User: My target is an ArsR-type helix-turn-helix domain protein from Hyphomicrobiales, and my binder is an antibody Fv.

Target: MTAHPPLPHPDTERISLSTVLATLGDETRLAIIGELSRCGGLGMTCGQFTDLASKTSITYHVSKLREAGVVNVTPEGTRRRVTLRRDDLDHRFPGFLDSIIASTADLHIDGFEDEPNEPAELSRRNP

Starting Fv: VH: QVQLVQSGAEVKKPGASVKVSCKAFGYTSTLYDIHWVRQAPGQGLEWVGWINMVDGRANYAQKFQGRVTMTRDTSISTAYMELSRLRSDDTAVYYCARLLSDKPPLAIWGQGTMVTVSS VL: DIQMTQSPSSVSASVGDRVTIACRASESIFELLNWYQQRPGKAPQLLIYAADNLQSGVPSRFSGSGSGTDFTLTINSLQPEDFATYYCQQAYDLPLTFGGGTKLEIK

Co-folded model of the target and the binder:
Amino acid sequence: MTAHPPLPHPDTERISLSTVLATLGDETRLAIIGELSRCGGLGMTCGQFTDLASKTSITYHVSKLREAGVVNVTPEGTRRRVTLRRDDLDHRFPGFLDSIIASTADLHIDGFEDEPNEPAELSRRNP
Amino acid sequence: QVQLVQSGAEVKKPGASVKVSCKAFGYTSTLYDIHWVRQAPGQGLEWVGWINMVDGRANYAQKFQGRVTMTRDTSISTAYMELSRLRSDDTAVYYCARLLSDKPPLAIWGQGTMVTVSS
Amino acid sequence: DIQMTQSPSSVSASVGDRVTIACRASESIFELLNWYQQRPGKAPQLLIYAADNLQSGVPSRFSGSGSGTDFTLTINSLQPEDFATYYCQQAYDLPLTFGGGTKLEIK
């Protein structure tokens, strides 16, 4: 295991609420958060998200979540494991992540599991 | 500062059910995942399952599928594990434990609840 | 399910000794292995996470190593409080699985 992530993660005290909110304003990133909440705290590799979007798109979204301090990305052989920074986010913003997770579970984000989400014309241009 | 406190010891007869509680103190909004692990007298540790405290979804070891139900009450920061159709080999100490998401997993353990199934 | 094989099942040792405990996974778990100490009558306590990282408050005489399938816990210069049972546990996939334990006894 590499004890040093090859990619930067913000220190917990540097995590910005405005950046987190802006980052979570995306359907794919919300779907990623939902999936991570359901894996028993073990996280997921990027390949496990490909039902949500292309591998290139997943890599982009995971990097945005990492830069905002929402997820931790650690090496796992030739793959990377993504985990929620639950304790860090709860330290910074008590109850915030819980509300996000509960809201995605309550809404049953059908566009991520049943058929392509089609908000406006922009989503039809990029699968 | 997070502490998990479990309900007291139980003595049950075969065929009965038991429900063990696990209440979190100090850190109520961060009980995302509560795992349950048991240990029969003189034996090793055996994972029973886990529950997501936010949405209530649970995952159980195959051995317990159909006999275990995990629930939670978020208003009192409490997780529950109910095991039905008890057998003498269910006699064990049952622990609740919590993962830290980007920190050491199962770093916080309850004190354990002894469940004795005597026939 | 990932099987965790731990050896030896017990070891007798004296204060001041060095003890090594081995743990083997049935498939690669990379570095996602934890070690726990359990004193009699107590809940398990995390010692080492991700193969070689000491949990806060754990004495430096404890160390872990390994990756892939083969892992080792080493205790240098045993102290009286180290006589306990030690478990490895994989954190790679559900269900979480533990080694069978190694009971460390005073000789």

Where do they meet?

Expert: The heavy chain covers the target's G40–L42 loop and helical residues including R86, D87 and I101. The light chain reaches L42, E76, G77 and R81. These structures and all binding effects are model predictions, so experiments might show otherwise.

Binder residues carry H: for heavy or L: for light, and target residues have no prefix. Numbering is sequential along each chain.

User: What happens with S to K at position H:101 and F to S at position L:30?

Expert: Predicted binding is much weaker. Originally H:S101 rests against R86, and L:F30 covers E76 and G77. The variant has no reliable pose. Lysine may repel R86, and serine gives up an aromatic surface, but their effects cannot be separated.

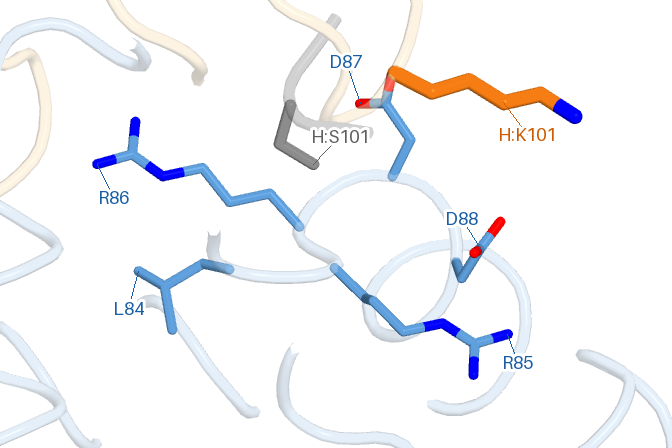
S to K at position H:101 is overlaid on the earlier pose near R85, R86 and D87, with the old side chain gray, the new orange and target residues blue. Only one of the repeated predictions is pictured each time, with dashes for its possible hydrogen bonds; the description keeps to bonds found in a majority of the models.

User: And Y to N at position H:32?

Expert: It badly underperforms the starting design in silico. This CDR-H1 tyrosine only grazes R86, yet with asparagine the binder cannot be placed confidently. That contact explains little, though the ring might support the loop's shape.

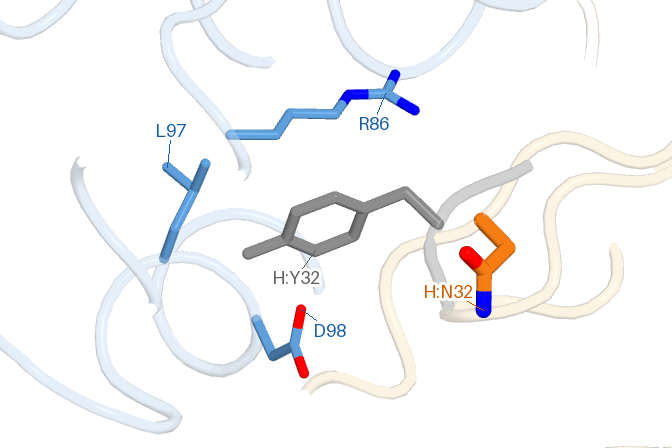
Y to N at position H:32 is shown with R86, L97 and D98.

User: What about L to S at position H:100 with P to L at position H:104?

Expert: Predicted binding is stronger, so this variant becomes the reference, the design that further substitutions build on and are compared with. In CDR-H3, H:L100 hardly reaches D87, whereas serine hydrogen-bonds to it. H:P104 has no consistent partner, whereas leucine packs against L42. The pose shifts, and H:S101 gains a hydrogen bond to the D87 backbone while H:D102 leaves R85. Both new side chains plausibly suit their neighbours: a hydroxyl beside an acid, and a hydrocarbon beside a leucine.

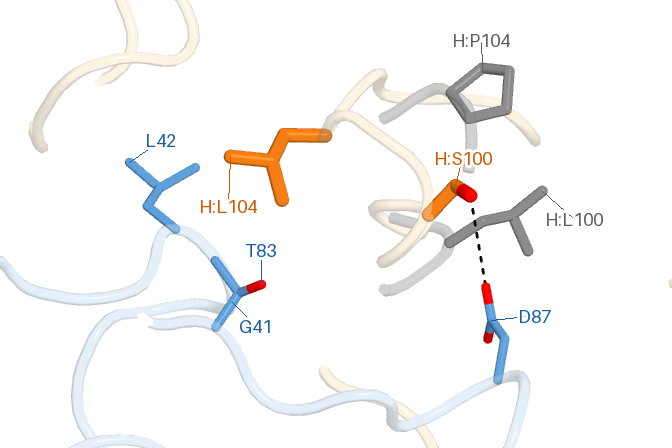
L to S at position H:100 and P to L at position H:104 appear near L42 and D87, with the old binder overlaid on the new pose.

User: Suppose one is reversed, S to L at position H:100?

Expert: By the model, that variant is far less likely to bind. Leucine trades the D87 hydrogen bond for packing against G41 and L42. As the pose moves, H:S101 loses its bond to D87, the H:L31 backbone its bond to D98, and H:L104 its contact with L42. Serine therefore matters in this background, probably by holding the loop at D87, and it stays.

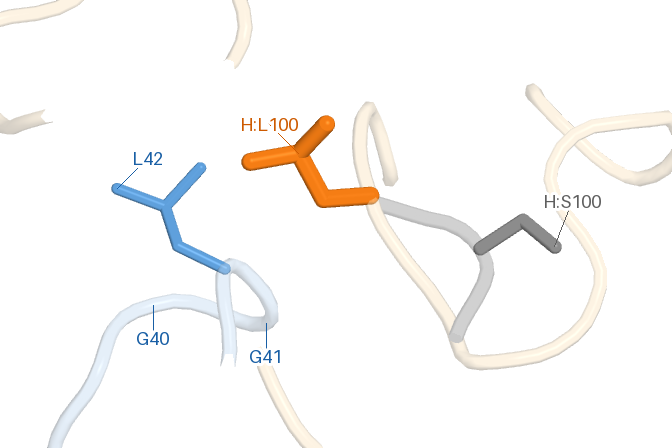
S to L at position H:100 is shown beside G40, G41 and L42, with the old binder overlaid on the new pose.

User: How does D to E at position H:33 fare?

Expert: It outperforms the reference in silico and is carried forward. Aspartate forms a salt bridge with R86. Glutamate keeps that, packs against G40 and R86, and hydrogen-bonds to the G41 backbone. Its extra methylene seems to supply useful reach, although the adjusted pose loses the H:L31 bond to D98, the H:H35 bond to G40 and H:W50 packing against R38.

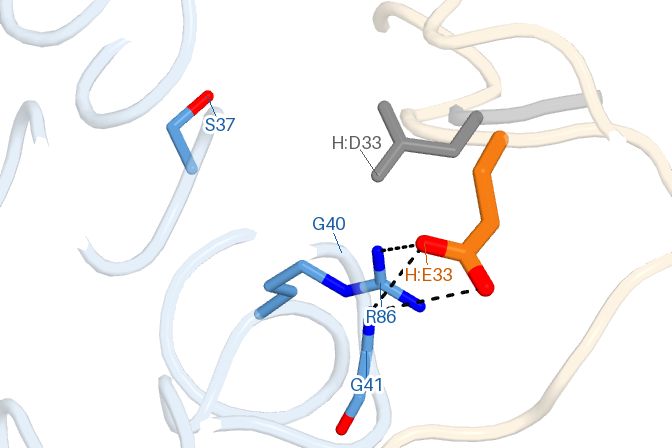
D to E at position H:33 appears with G40, G41 and R86.

User: What of S to A at position H:29 plus L to T at position H:99?

Expert: Predicted binding weakens sharply. Alanine drops the serine's hydrogen bond to D90 and just brushes D98. H:L99 packs against G41 and bonds to R86 through its backbone, while threonine bonds to R86 without that packing. In the shifted pose H:D102 meets T83 and H:L104 meets G41, but H:S100 and H:S101 lose their bonds to D87. Those losses may matter, though neither substitution is tested alone.

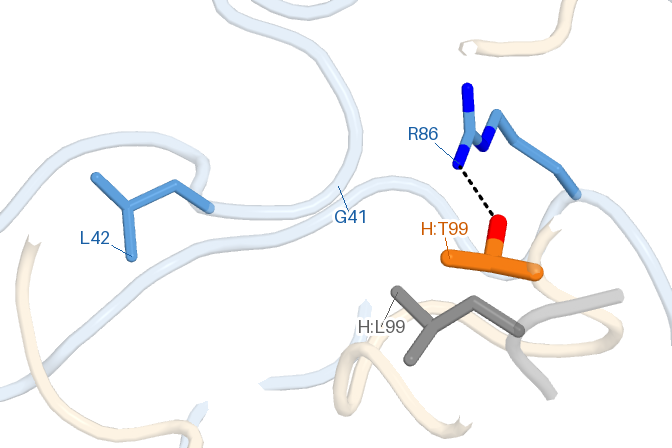
L to T at position H:99 is shown with G41, L42 and R86.

User: And D to P at position H:102?

Expert: The model makes binding much less likely. Aspartate only skims D87, but the proline variant has no dependable pose. Proline restricts the backbone and lacks an amide hydrogen, so it may distort CDR-H3 beside the serines that hold D87.

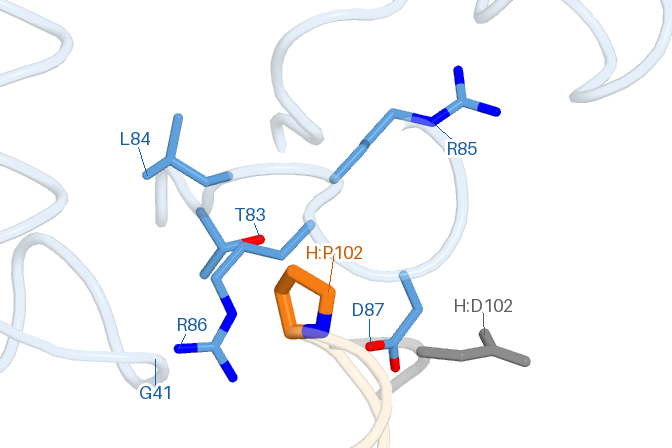
D to P at position H:102 is overlaid on the earlier pose near T83 through D87.

User: What about Y to R at position H:32 with D to G at position H:102?

Expert: This pair underperforms by a wide margin in silico. In the current reference, H:Y32 nestles against R86, L97 and I101, while H:D102 scarcely meets D87. The variant's placement is uncertain. Arginine could repel R86 and glycine could loosen CDR-H3, so either may contribute.

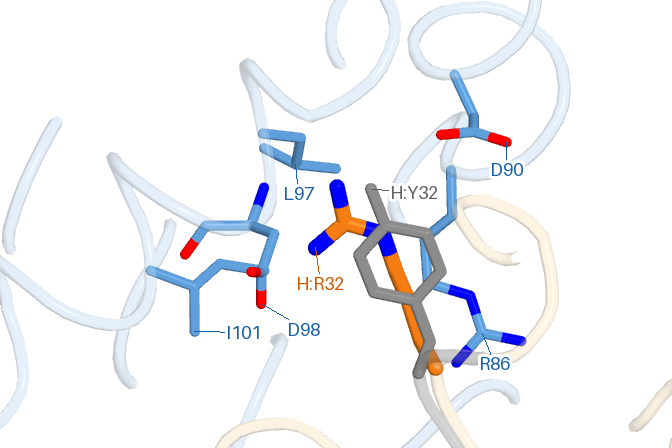
Y to R at position H:32 is overlaid on the earlier pose near R86, L97 and I101.

User: How about F to Y at position L:30?

Expert: Predicted binding is weaker, so phenylalanine stays. Both rings lie against E76 and G77 from CDR-L1, and the contacts do not explain the difference.

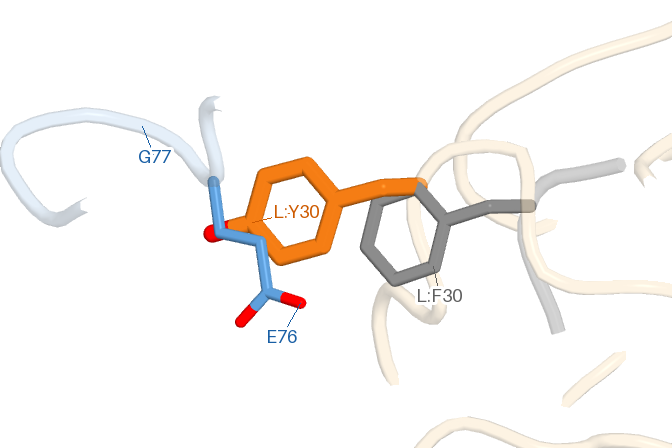
F to Y at position L:30 appears beside E76 and G77.

User: What comes of Y to L at position H:32 and N to W at position H:52?

Expert: The variant is far less likely to bind, by the model, and finds no convincing pose. It removes the ring lying against R86, L97 and I101, along with the CDR-H2 amide that hydrogen-bonds to the S37 backbone. Leucine may replace a flat ring poorly, and tryptophan may be too bulky, but their shares are unknown.

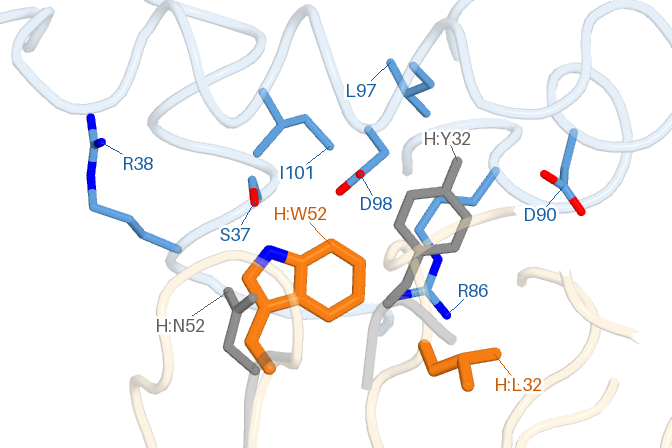
Y to L at position H:32 and N to W at position H:52 are overlaid on the earlier pose near S37, R86, L97 and I101.

User: And L to Y at position L:94?

Expert: Predicted binding strengthens, making this the new reference. Leucine in CDR-L3 packs against L42. Tyrosine preserves that contact and adds hydrogen bonds to the backbone of G41 and L42. A ring tipped with a hydroxyl appears to suit a loop offering both a nonpolar side chain and accessible backbone.

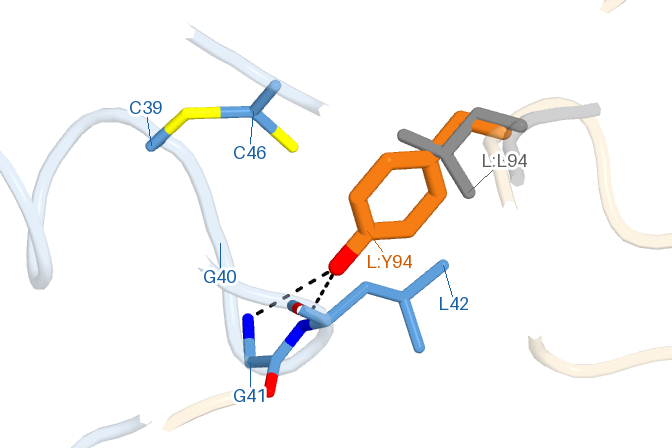
L to Y at position L:94 is shown with C39 through L42.

User: What about S to R at position H:29 with T to H at position H:30?

Expert: In silico, the pair underperforms. Arginine replaces the serine's hydrogen bond to D90 with packing and a salt bridge. Histidine keeps the threonine's contact with D98 and adds a hydrogen bond. These richer contacts do not account for the result. Ordering and desolvating larger side chains might cost more than it returns.

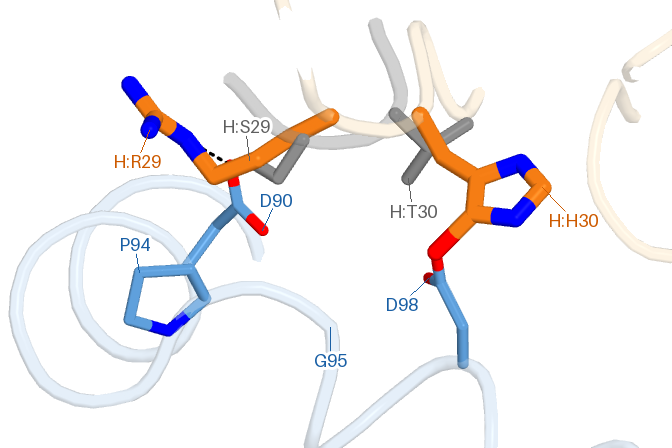
S to R at position H:29 and T to H at position H:30 appear near D90 and D98.

User: How does R to F at position H:57 do?

Expert: It gives much weaker predicted binding. The CDR-H2 arginine only brushes R38, while phenylalanine packs against R38 and R124. The pose shifts: H:Y32 moves from D90 to D98, H:T30 loses D98, and H:E33 gains contact with G40. The new packing may draw CDR-H1 out of a more favorable arrangement.

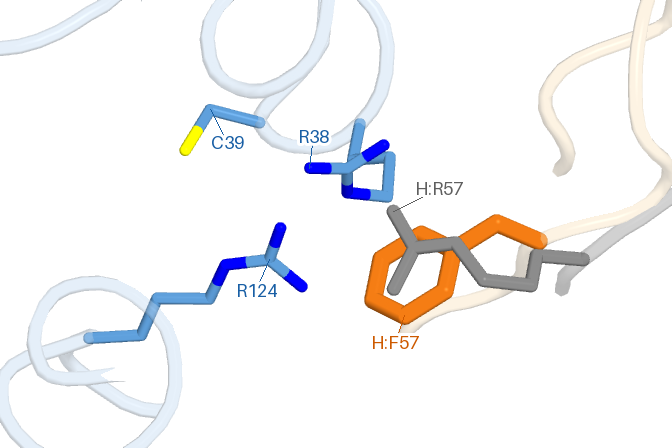
R to F at position H:57 is shown with R38, C39 and R124.

User: And V to K at position H:54?

Expert: Binding becomes far less likely, by the model. Valine sits against I101, whereas lysine turns to D98 and forms a salt bridge. H:S29 loses its D90 bond, H:T30 moves from D98 to D90, H:Y32 leaves L97, and H:R57 nears the like-charged R38. The salt bridge apparently cannot repay the lost hydrophobic contacts and the disturbance to CDR-H1.

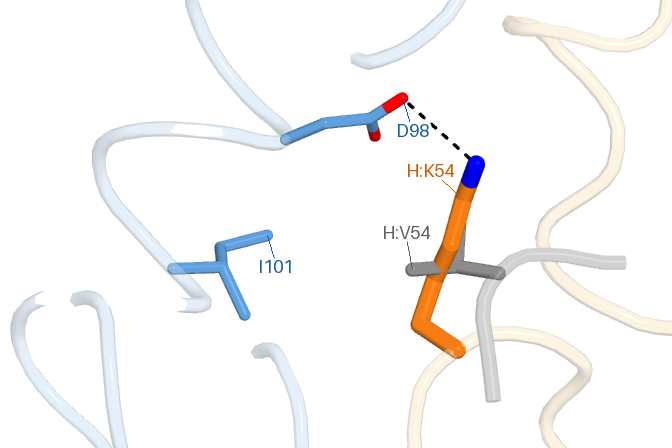
V to K at position H:54 appears with D98 and I101.

User: What happens with D to N at position H:55 and R to K at position H:57?

Expert: The variant underperforms the reference in silico. Both original residues graze R38. Asparagine still does, but lysine forms a salt bridge with D114. The shifted pose gains hydrogen bonds to R38, N117 and D87, while losing packing of H:T30 against D98, H:Y32 against L97 and H:W50 against C39. That packing may be worth more, though neither substitution can be singled out.

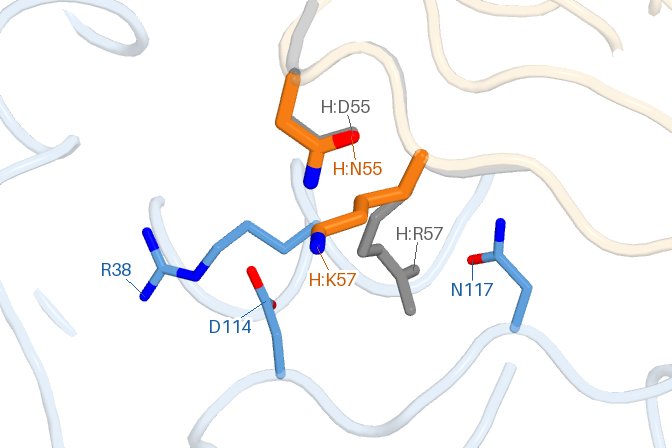
D to N at position H:55 and R to K at position H:57 appear near R38, D114 and N117, with the old binder overlaid on the new pose.

User: And S to R at position H:100?

Expert: Predicted binding is weaker. Serine hydrogen-bonds to D87, but arginine hardly contacts it despite the opposite charge. The pose moves, and although H:S101 gains a bond to D87, H:Y32 loses packing against D90 and L97, and L:Y94 loses its bond to L42. Together with the leucine result, this suggests that the position suits a small polar side chain.

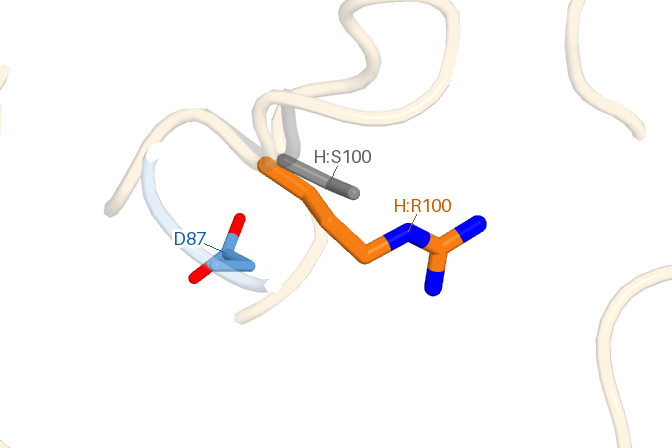
S to R at position H:100 is shown beside D87.

User: Which design is best overall?

Expert: It is the reference carrying H:E33, H:S100, H:L104 and L:Y94. Its predicted binding is far stronger than the starting design's, and its interface is modelled with confidence.

Final Fv: VH: QVQLVQSGAEVKKPGASVKVSCKAFGYTSTLYEIHWVRQAPGQGLEWVGWINMVDGRANYAQKFQGRVTMTRDTSISTAYMELSRLRSDDTAVYYCARLSSDKLPLAIWGQGTMVTVSS VL: DIQMTQSPSSVSASVGDRVTIACRASESIFELLNWYQQRPGKAPQLLIYAADNLQSGVPSRFSGSGSGTDFTLTINSLQPEDFATYYCQQAYDYPLTFGGGTKLEIK

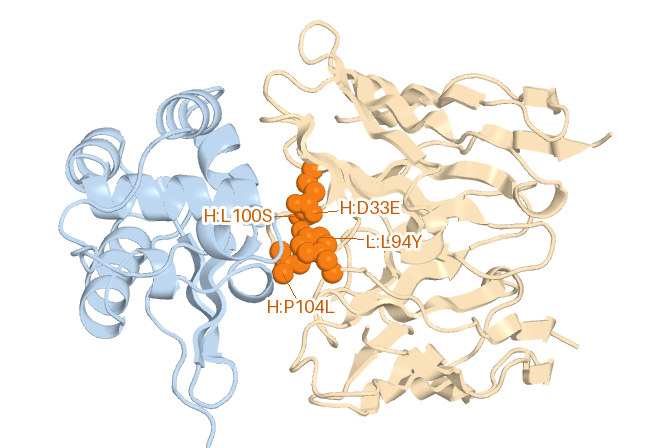
The whole complex shows the target in pale blue and the binder in pale orange, with side chains that differ from the start as orange spheres.

User: What does this target want from a binder?

Expert: The predictions favor holding the G40–L42 loop together with R86 and D87. Glutamate at H:33 links R86 to the G41 backbone, and tyrosine at L:94 both packs against and hydrogen-bonds to the loop. Small serines at H:100 and H:101 engage D87 alongside the H:R98 salt bridge. Leucines at H:99 and H:104 cover G41 and L42, though neither is tested alone.

Around that core, they favor tyrosine at H:32 against R86, D90 and L97, a compact hydrophobe at H:54 against I101, and phenylalanine at L:30 over E76 and G77. They disfavor bulk at H:100, proline at H:102 and phenylalanine at H:57. They also argue against chasing acids at the rim with long basic side chains, since the variants with new salt bridges to D90, D98 or D114 all have weaker predicted binding.